The target is the molybdopterin synthase sulfur carrier subunit from an Alphaproteobacteria bacterium: MPDITIHIQFYGAFRKFGASQSITLASGSNVTQVKQALSETLGALVHDSVLANDNAVLPNSYVFEEDAILCILPPVCGG

Our starting binder is a nanobody, numbered sequentially along its chain: QVQLVESGGGLVQPGRSLRLSCAASGYTLRNYMTAWYRQAPGKQRELVASIFVFGFIDYADSVKGRFTISRDNGKNTVYLQMNSLKPEDTAVYYCNVELGKYWGQGTQVTVSS

Modelled complex:
């Protein structure tokens, strides 16, 4: 399986960690696996976070087959 | 082709207000997130405000309580209401869609006495 790059832009409370981060995962990885990789640098806040693209919130089962640019949003009270 | 046109910038005194507009063509703003960025001379471009389809709105700490992002879907336009302007708000303001892919030409905001 080829590797893919997921570029994650940080919003809300995540801005204290910087502007963005890129991770490399196998093609076919889902949102849960992306969050697991992110938690190594962003910590426990990731577990209640939401990943979104520019259009919609992505469910945990969403699968990435190509490079993507995403947003990570803080839990529930992200405003 | 996607086109974003910012407008509403100008020279104003500290404490005054401006309203920026980002009008889009070839791209439907109501279905996608839009962000405002700004870049002051000699500084990196910074995220100022973002508005998501599902209602999440985010602001940089330096503008919270003073700036308001909004969207008029009928006009396919996103706005940035900037109140209580300060000299440190001086910058070129850019509208951005598709998470950094498409940018407008920018509109200059200068806050000076």
């Amino acid at each position: 399986m080829p590797d893919i790059t997921i570029h994650i832009q940080f919003y809300g409370a995540f801005r204290k960690f910087g502007a963005s981060q890129s991770i490399t995962l196998a093609s076919g990885s889902n949102v849960t696996q992306v969050k697991q990789a992110l938690s190594e640098t962003l910590g426990a806040l990731v577990h209640d976070s939401v990943l979104a693209n520019d259009n919609a919130v992505l469910p945990n089962s969403y699968v990435f087959e190509e490079d993507a640019i995403l947003c990570i949003l803080p839990p529930v009270c992200g405003g | 082709q996607v086109q974003l046109v910012e407008s509403g910038g100008g020279l104003v005194q500290p404490g005054r207000s401006l309203r920026l507009s980002c009008a889009a063509s070839g791209y439907t703003l109501r279905n996608y997130m839009t962000a405002w960025y700004r870049q002051a001379p000699g500084k990196q471009r910074e995220l100022v405000a973002s508005i998501f389809v599902f209602g999440f709105i985010d602001y940089a700490d330096s503008v919270k309580g003073r700036f308001t992002i909004s969207r008029d879907n009928g006009k396919n336009t996103v706005y940035l209401q900037m109140n209580s302007l300060k000299p440190e708000d001086t910058a070129v303001y850019y509208c951005n869609v598709e998470l950094g892919k498409y940018w407008g030409q920018g509109t200059q905001v200068t806050v000076s006495s």

Every structure and binding outcome here is computed; none has been measured.

## Variant 1: F56L+E98L

The model suggests that F56L+E98L leaves affinity far lower than at the start. In the binder's CDR2, F56 rests against target L73 and P74, while E98 in CDR3 sits near the similarly charged target D54. The variant has no reliable pose, so we can only infer that losing the ring may outweigh any relief from repulsion. The starting design remains our best so far, the incumbent.

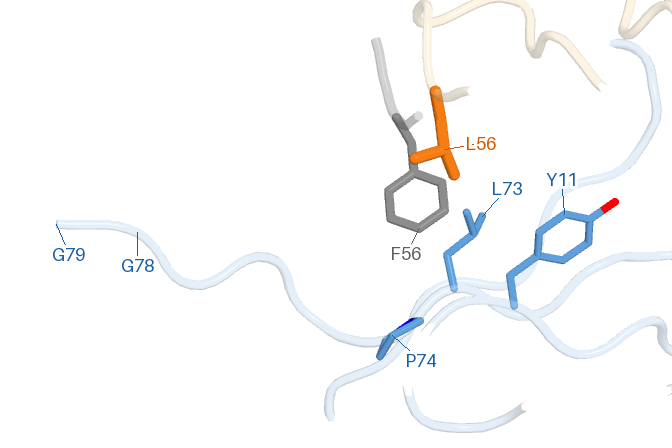
F56L near target L73 and P74, with the old side chain gray, the new one orange and target residues blue. Only one of the repeated predictions is pictured each time, with dashes for its possible hydrogen bonds; only those that persist from model to model count as bonds in the text.

## Variant 2: F54H+I57Y+L99I

Now F54H+I57Y+L99I, and its predicted consequence for binding: a large loss. Binder F54, in CDR2, covers target A52, A56, V57 and L73; binder L99, in CDR3, meets target D54, I69 and C71; binder I57 makes no lasting contact. Histidine may be too polar for the first patch, but without a dependable pose we cannot separate the edits.

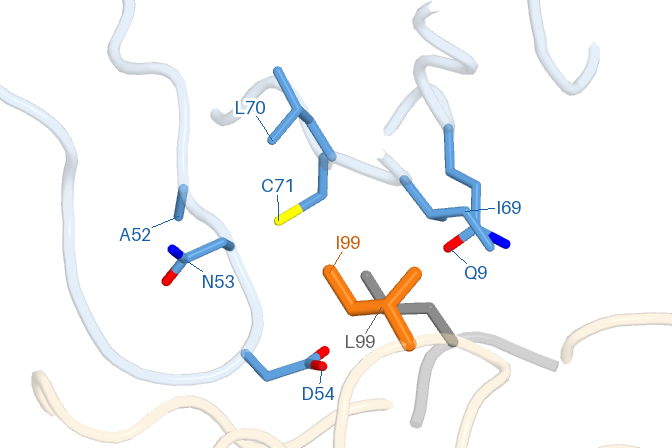
L99I beside target D54, I69 and C71.

## Variant 3: F56L+D58S

The F56L+D58S variant is predicted to bind far less tightly than the incumbent. Besides the ring, we remove CDR2's D58, which touches target Y11, hydrogen-bonds to the G12 backbone and forms a salt bridge with R15. The new pose is uncertain, but neutral serine cannot replace that charge pairing.

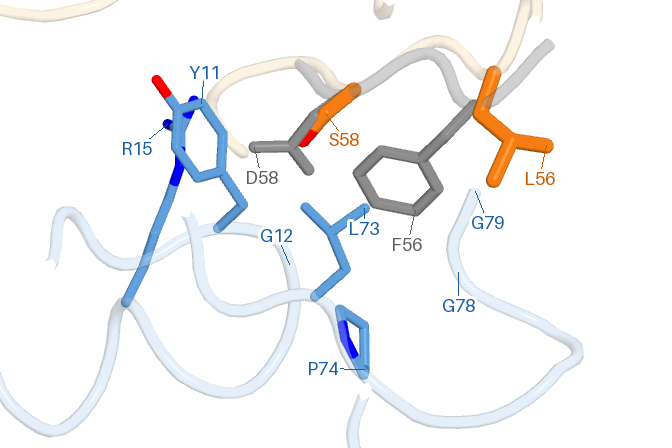
F56L+D58S laid onto the incumbent's pose, near target Y11, R15 and L73.

## Variant 4: T34V+V53N

The computed outcome of T34V+V53N is a large improvement in binding. Binder V53, in CDR2, only grazes target D54 and N55, whereas asparagine's amide hydrogen-bonds to the N55 backbone. Binder Y59 also gains a backbone hydrogen bond to target R15. Position 34, in CDR1, has no steady contact either way, though it could help indirectly. We carry both edits forward.

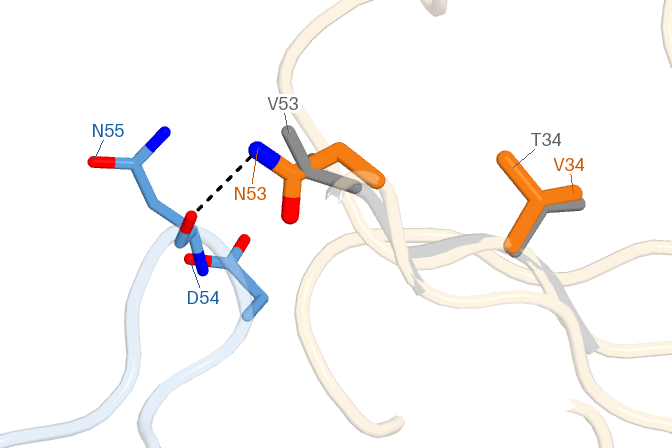
T34V+V53N with target D54 and N55.

## Variant 5: Y32E+F54V+F56W

With Y32E+F54V+F56W on the binder, predicted binding is sharply down. Binder Y32, in CDR1, lies against target D54 and N55, so glutamate there may be repelled. Meanwhile, we shrink one CDR2 side chain beside target L73 and enlarge another. No trustworthy pose emerges to show which matters.

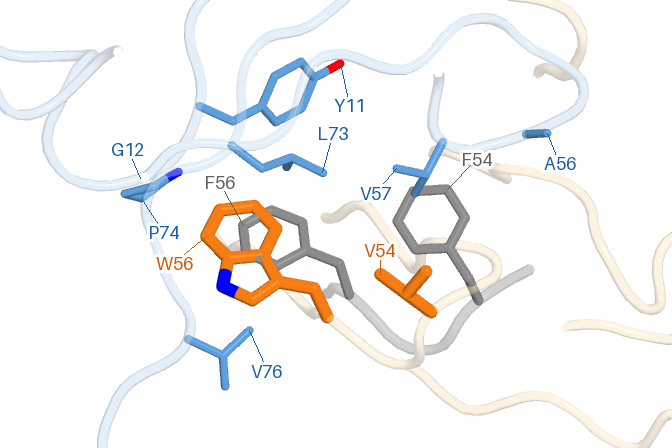
F54V+F56W near target V57, L73 and P74.

## Variant 6: S50D+F54Y

The model suggests that S50D+F54Y leaves affinity far below the incumbent's. Binder S50, in CDR2, just brushes target Y11, and aspartate may bring an unpaired charge there. Tyrosine at 54 adds a hydroxyl by the target's nonpolar patch. Either could be costly, but the variant cannot be placed with confidence.

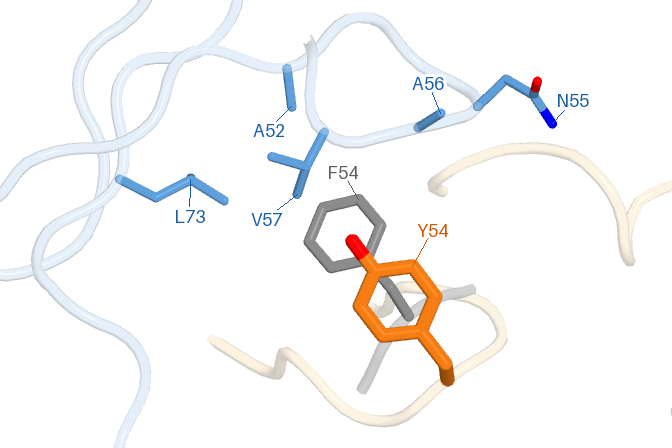
F54Y laid onto the incumbent's pose, by target A52, V57 and L73.

## Variant 7: F54S+F56W

Next, F54S+F56W, and its expected effect on complex formation: a large loss. The incumbent's two phenylalanines share target L73, with F56 also reaching target Y11 and P74. Serine gives up much of that nonpolar cover, and tryptophan may not fit. This is inference, since the pose is unresolved.

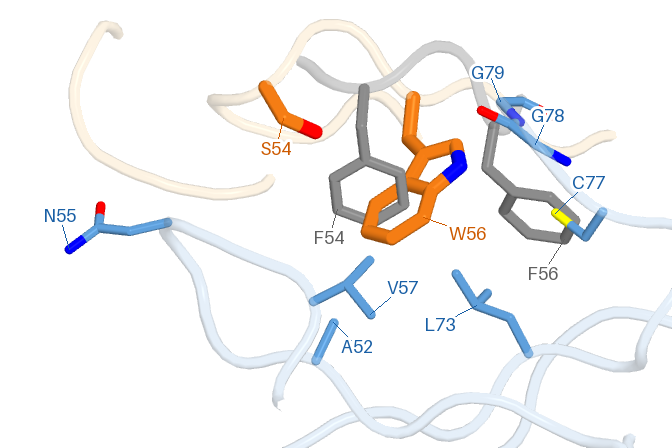
F54S+F56W near target A52, V57 and L73.

## Variant 8: N31K+F52Y

The N31K+F52Y variant is modelled as binding much more weakly than the incumbent. Binder N31, in CDR1, makes a backbone hydrogen bond to target N55, and CDR2's F52 nestles against target Y11, C71 and L73. We get no convincing pose. A hydroxyl may be unwelcome among those largely nonpolar neighbours, though lysine could also be responsible.

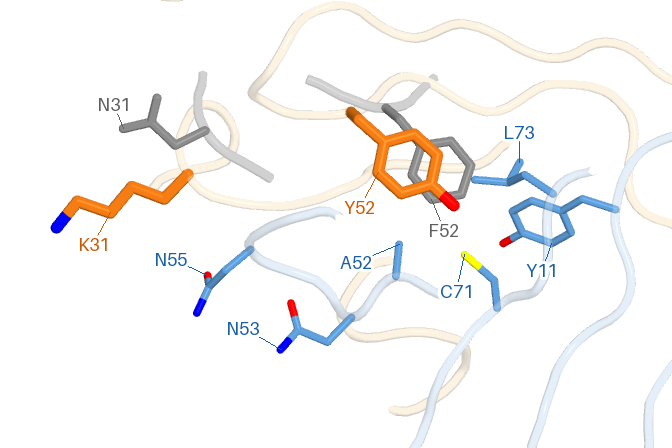
N31K+F52Y with target Y11, N55, C71 and L73.

## Variant 9: M33L+F56Y+L99F

For M33L+F56Y+L99F, the predicted outcome is improved binding. Binder F99 keeps leucine's partners and also lies against target Q9 and N53, although a backbone hydrogen bond to Q9 goes. In CDR1, L33 retains the backbone pairing with target D54 but loses target Y11. Binder Y56 holds only target L73.

Elsewhere, binder Y27 loses its hydrogen bond to target D54, and binder L47 leaves target Y11. The broader ring at 99 may repay these losses, but no edit is isolated. All three join the incumbent.

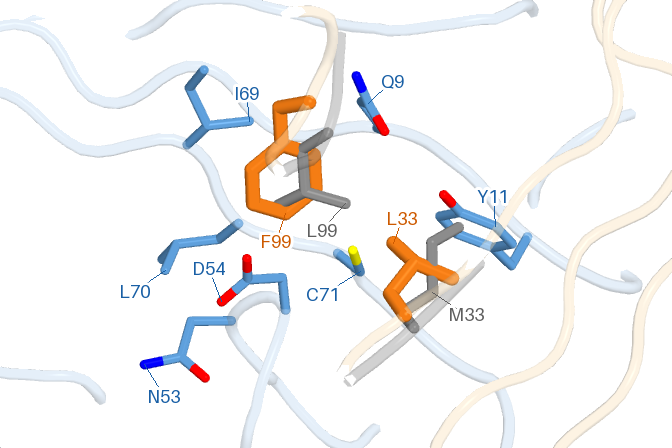
M33L+L99F beside target Q9, D54, I69 and C71.

## Variant 10: Y32H+N53H

Put Y32H+N53H on the binder, and computed binding falls steeply. Binder H32 gains a hydrogen bond to target D54, as does the L33 backbone, and H53 keeps the bond to target N55 while pressing against it. However, binder N31 loses its bond to N55, and F54 loses target A56. Perhaps the histidines displace their neighbours; the contacts hardly explain so large a drop.

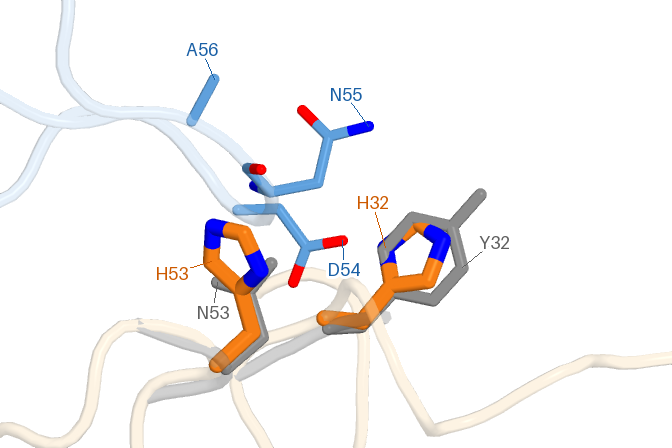
Y32H+N53H near target D54, N55 and A56.

## Variant 11: N31S+S50M

The model suggests that N31S+S50M leaves affinity much lower than before. Binder S31 preserves the backbone bond to target N55. The longer M50 now leans on target Y11, as does framework L47, while binder F52 loses that contact. Methionine may be crowding out a more useful meeting of aromatic rings.

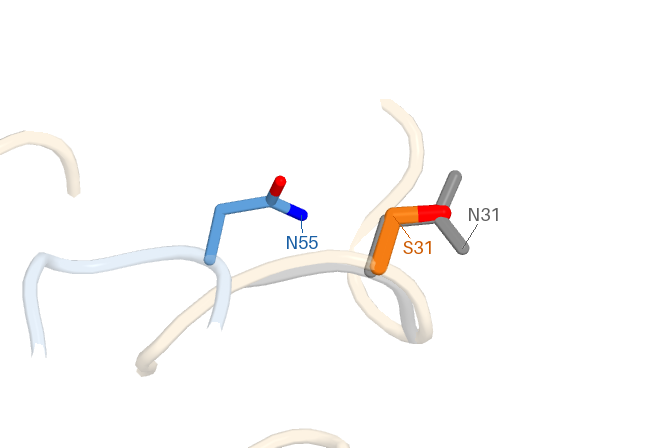
N31S beside target N55.

## Variant 12: L33S+Y56W

Take L33S+Y56W, and its predicted consequence for binding: a large loss. Serine could keep binder L33's backbone bond to target D54, but offers less surface against it. Tryptophan again adds bulk beside target L73. With no reliable pose, both remain suspects.

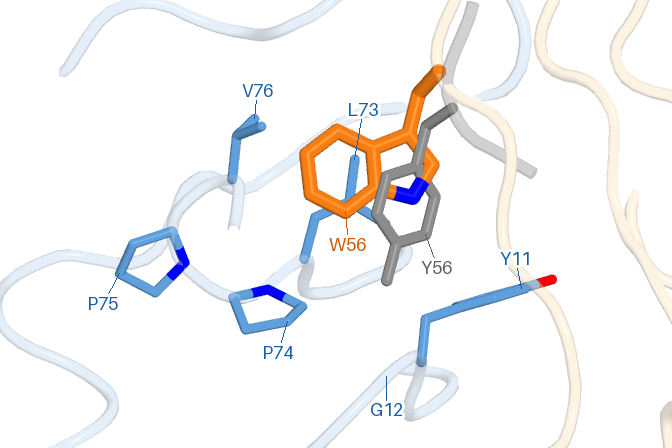
Y56W near target Y11, L73 and P74.

## Variant 13: Y56W+D58G

The Y56W+D58G variant is expected to bind far less tightly than the incumbent. Glycine removes the binder side chain that engages target Y11, G12 and R15, while the ring by target L73 grows. The pose is again uncertain. Both replacements of D58 fare poorly, though each comes with an edit at 56.

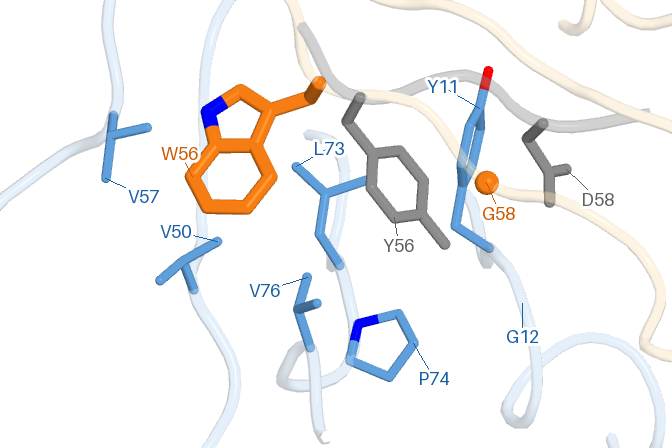
Y56W+D58G with target Y11, G12 and L73.

## Variant 14: L33H+F99M

The modelled outcome of L33H+F99M is a large loss of binding. Binder H33 keeps the backbone pairing and reaches target Y11, while M99 trades target Q9 for L70. Binder L47, S50 and N53 gain contacts too, but N31 loses its bond to target N55. Extra contacts may not compensate for that bond or for a rigid ring.

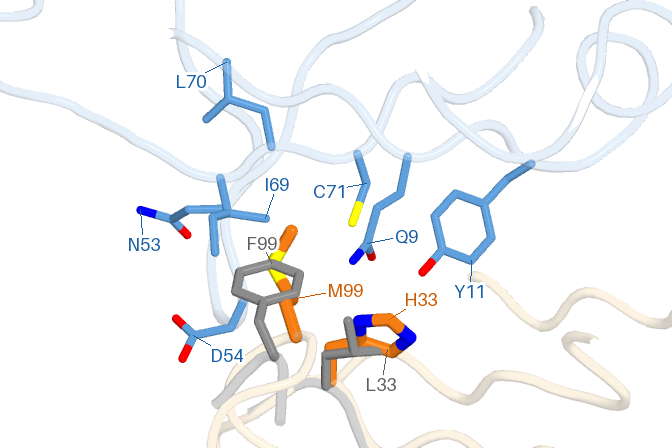
L33H+F99M near target Y11, D54, I69 and C71.

## Variant 15: Y27G+L33E+F99L

With Y27G+L33E+F99L, predicted binding is far down. Glycine removes CDR1 Y27's glancing contact with target D54. Binder E33 keeps the backbone pairing but brings a negative charge against D54, which is probably unfavorable. Binder L99 gives up target Q9 and N53. Binder N53 and F54 now touch target N55, while N31 again loses its bond there.

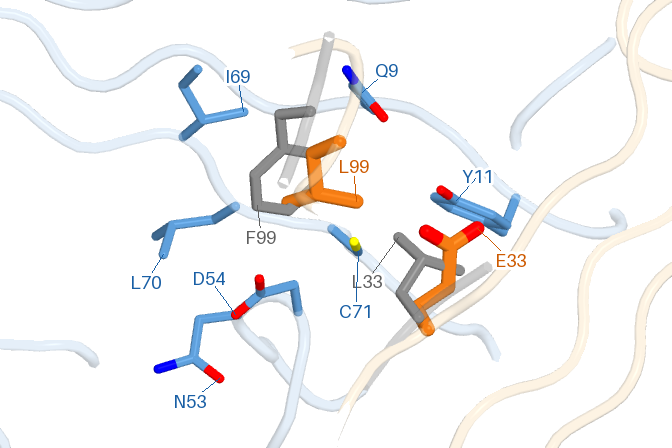
L33E+F99L beside target Q9, N53 and D54.

## Variant 16: R30G+E98K

The model suggests that R30G+E98K leaves affinity higher than the incumbent's. Binder position 30, in CDR1, has no steady contact before or after. K98 only skims target D54, so the gain may reflect relief from glutamate's repulsion, although glycine could also help by changing its loop's shape. We keep both edits.

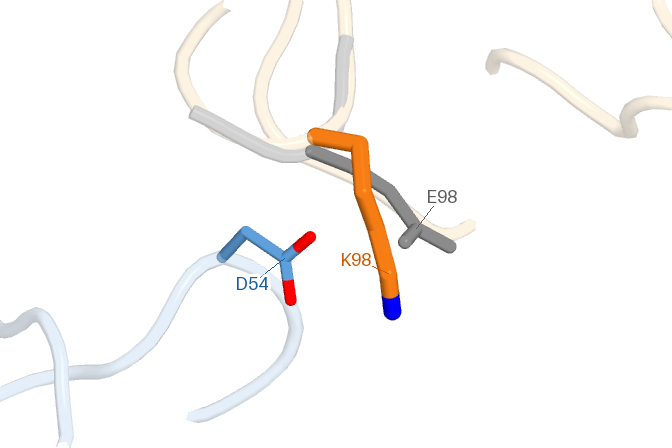
E98K beside target D54.

## What the predictions favor

Our overall best carries R30G+M33L+T34V+V53N+F56Y+E98K+L99F, has a confidently modelled interface, and is predicted to bind far better than the start: QVQLVESGGGLVQPGRSLRLSCAASGYTLGNYLVAWYRQAPGKQRELVASIFNFGYIDYADSVKGRFTISRDNGKNTVYLQMNSLKPEDTAVYYCNVKFGKYWGQGTQVTVSS

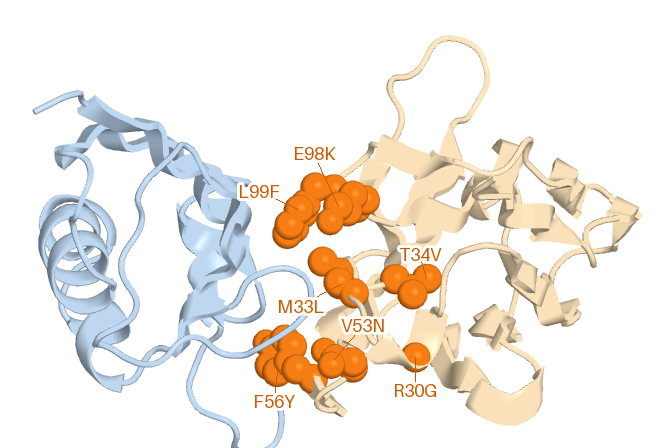
The final complex, with the target pale blue, the binder pale orange and side chains that differ from the start as orange spheres.

So what does this target want? Because the edits come in groups, these preferences are inferred. The predictions favor aromatic cover around target L73 and C71, from binder F52, F54, F99 and tyrosine or phenylalanine at 56. They favor keeping binder D58 against target R15, which in the final model also engages binder Y59 and D61, despite the like-charged binder K64 nearby.

Around target D54 and N55, they favor backbone hydrogen bonds from binder N31 and L33, tyrosine at 32, asparagine at 53 and lysine over glutamate at 98.

On the binder, they argue against acidic side chains facing target D54, smaller or more polar residues at 54, leucine or tryptophan at 56, and bulk or charge at 50. New contacts are no assurance of better predicted binding, especially when binder N31 loses its bond to target N55.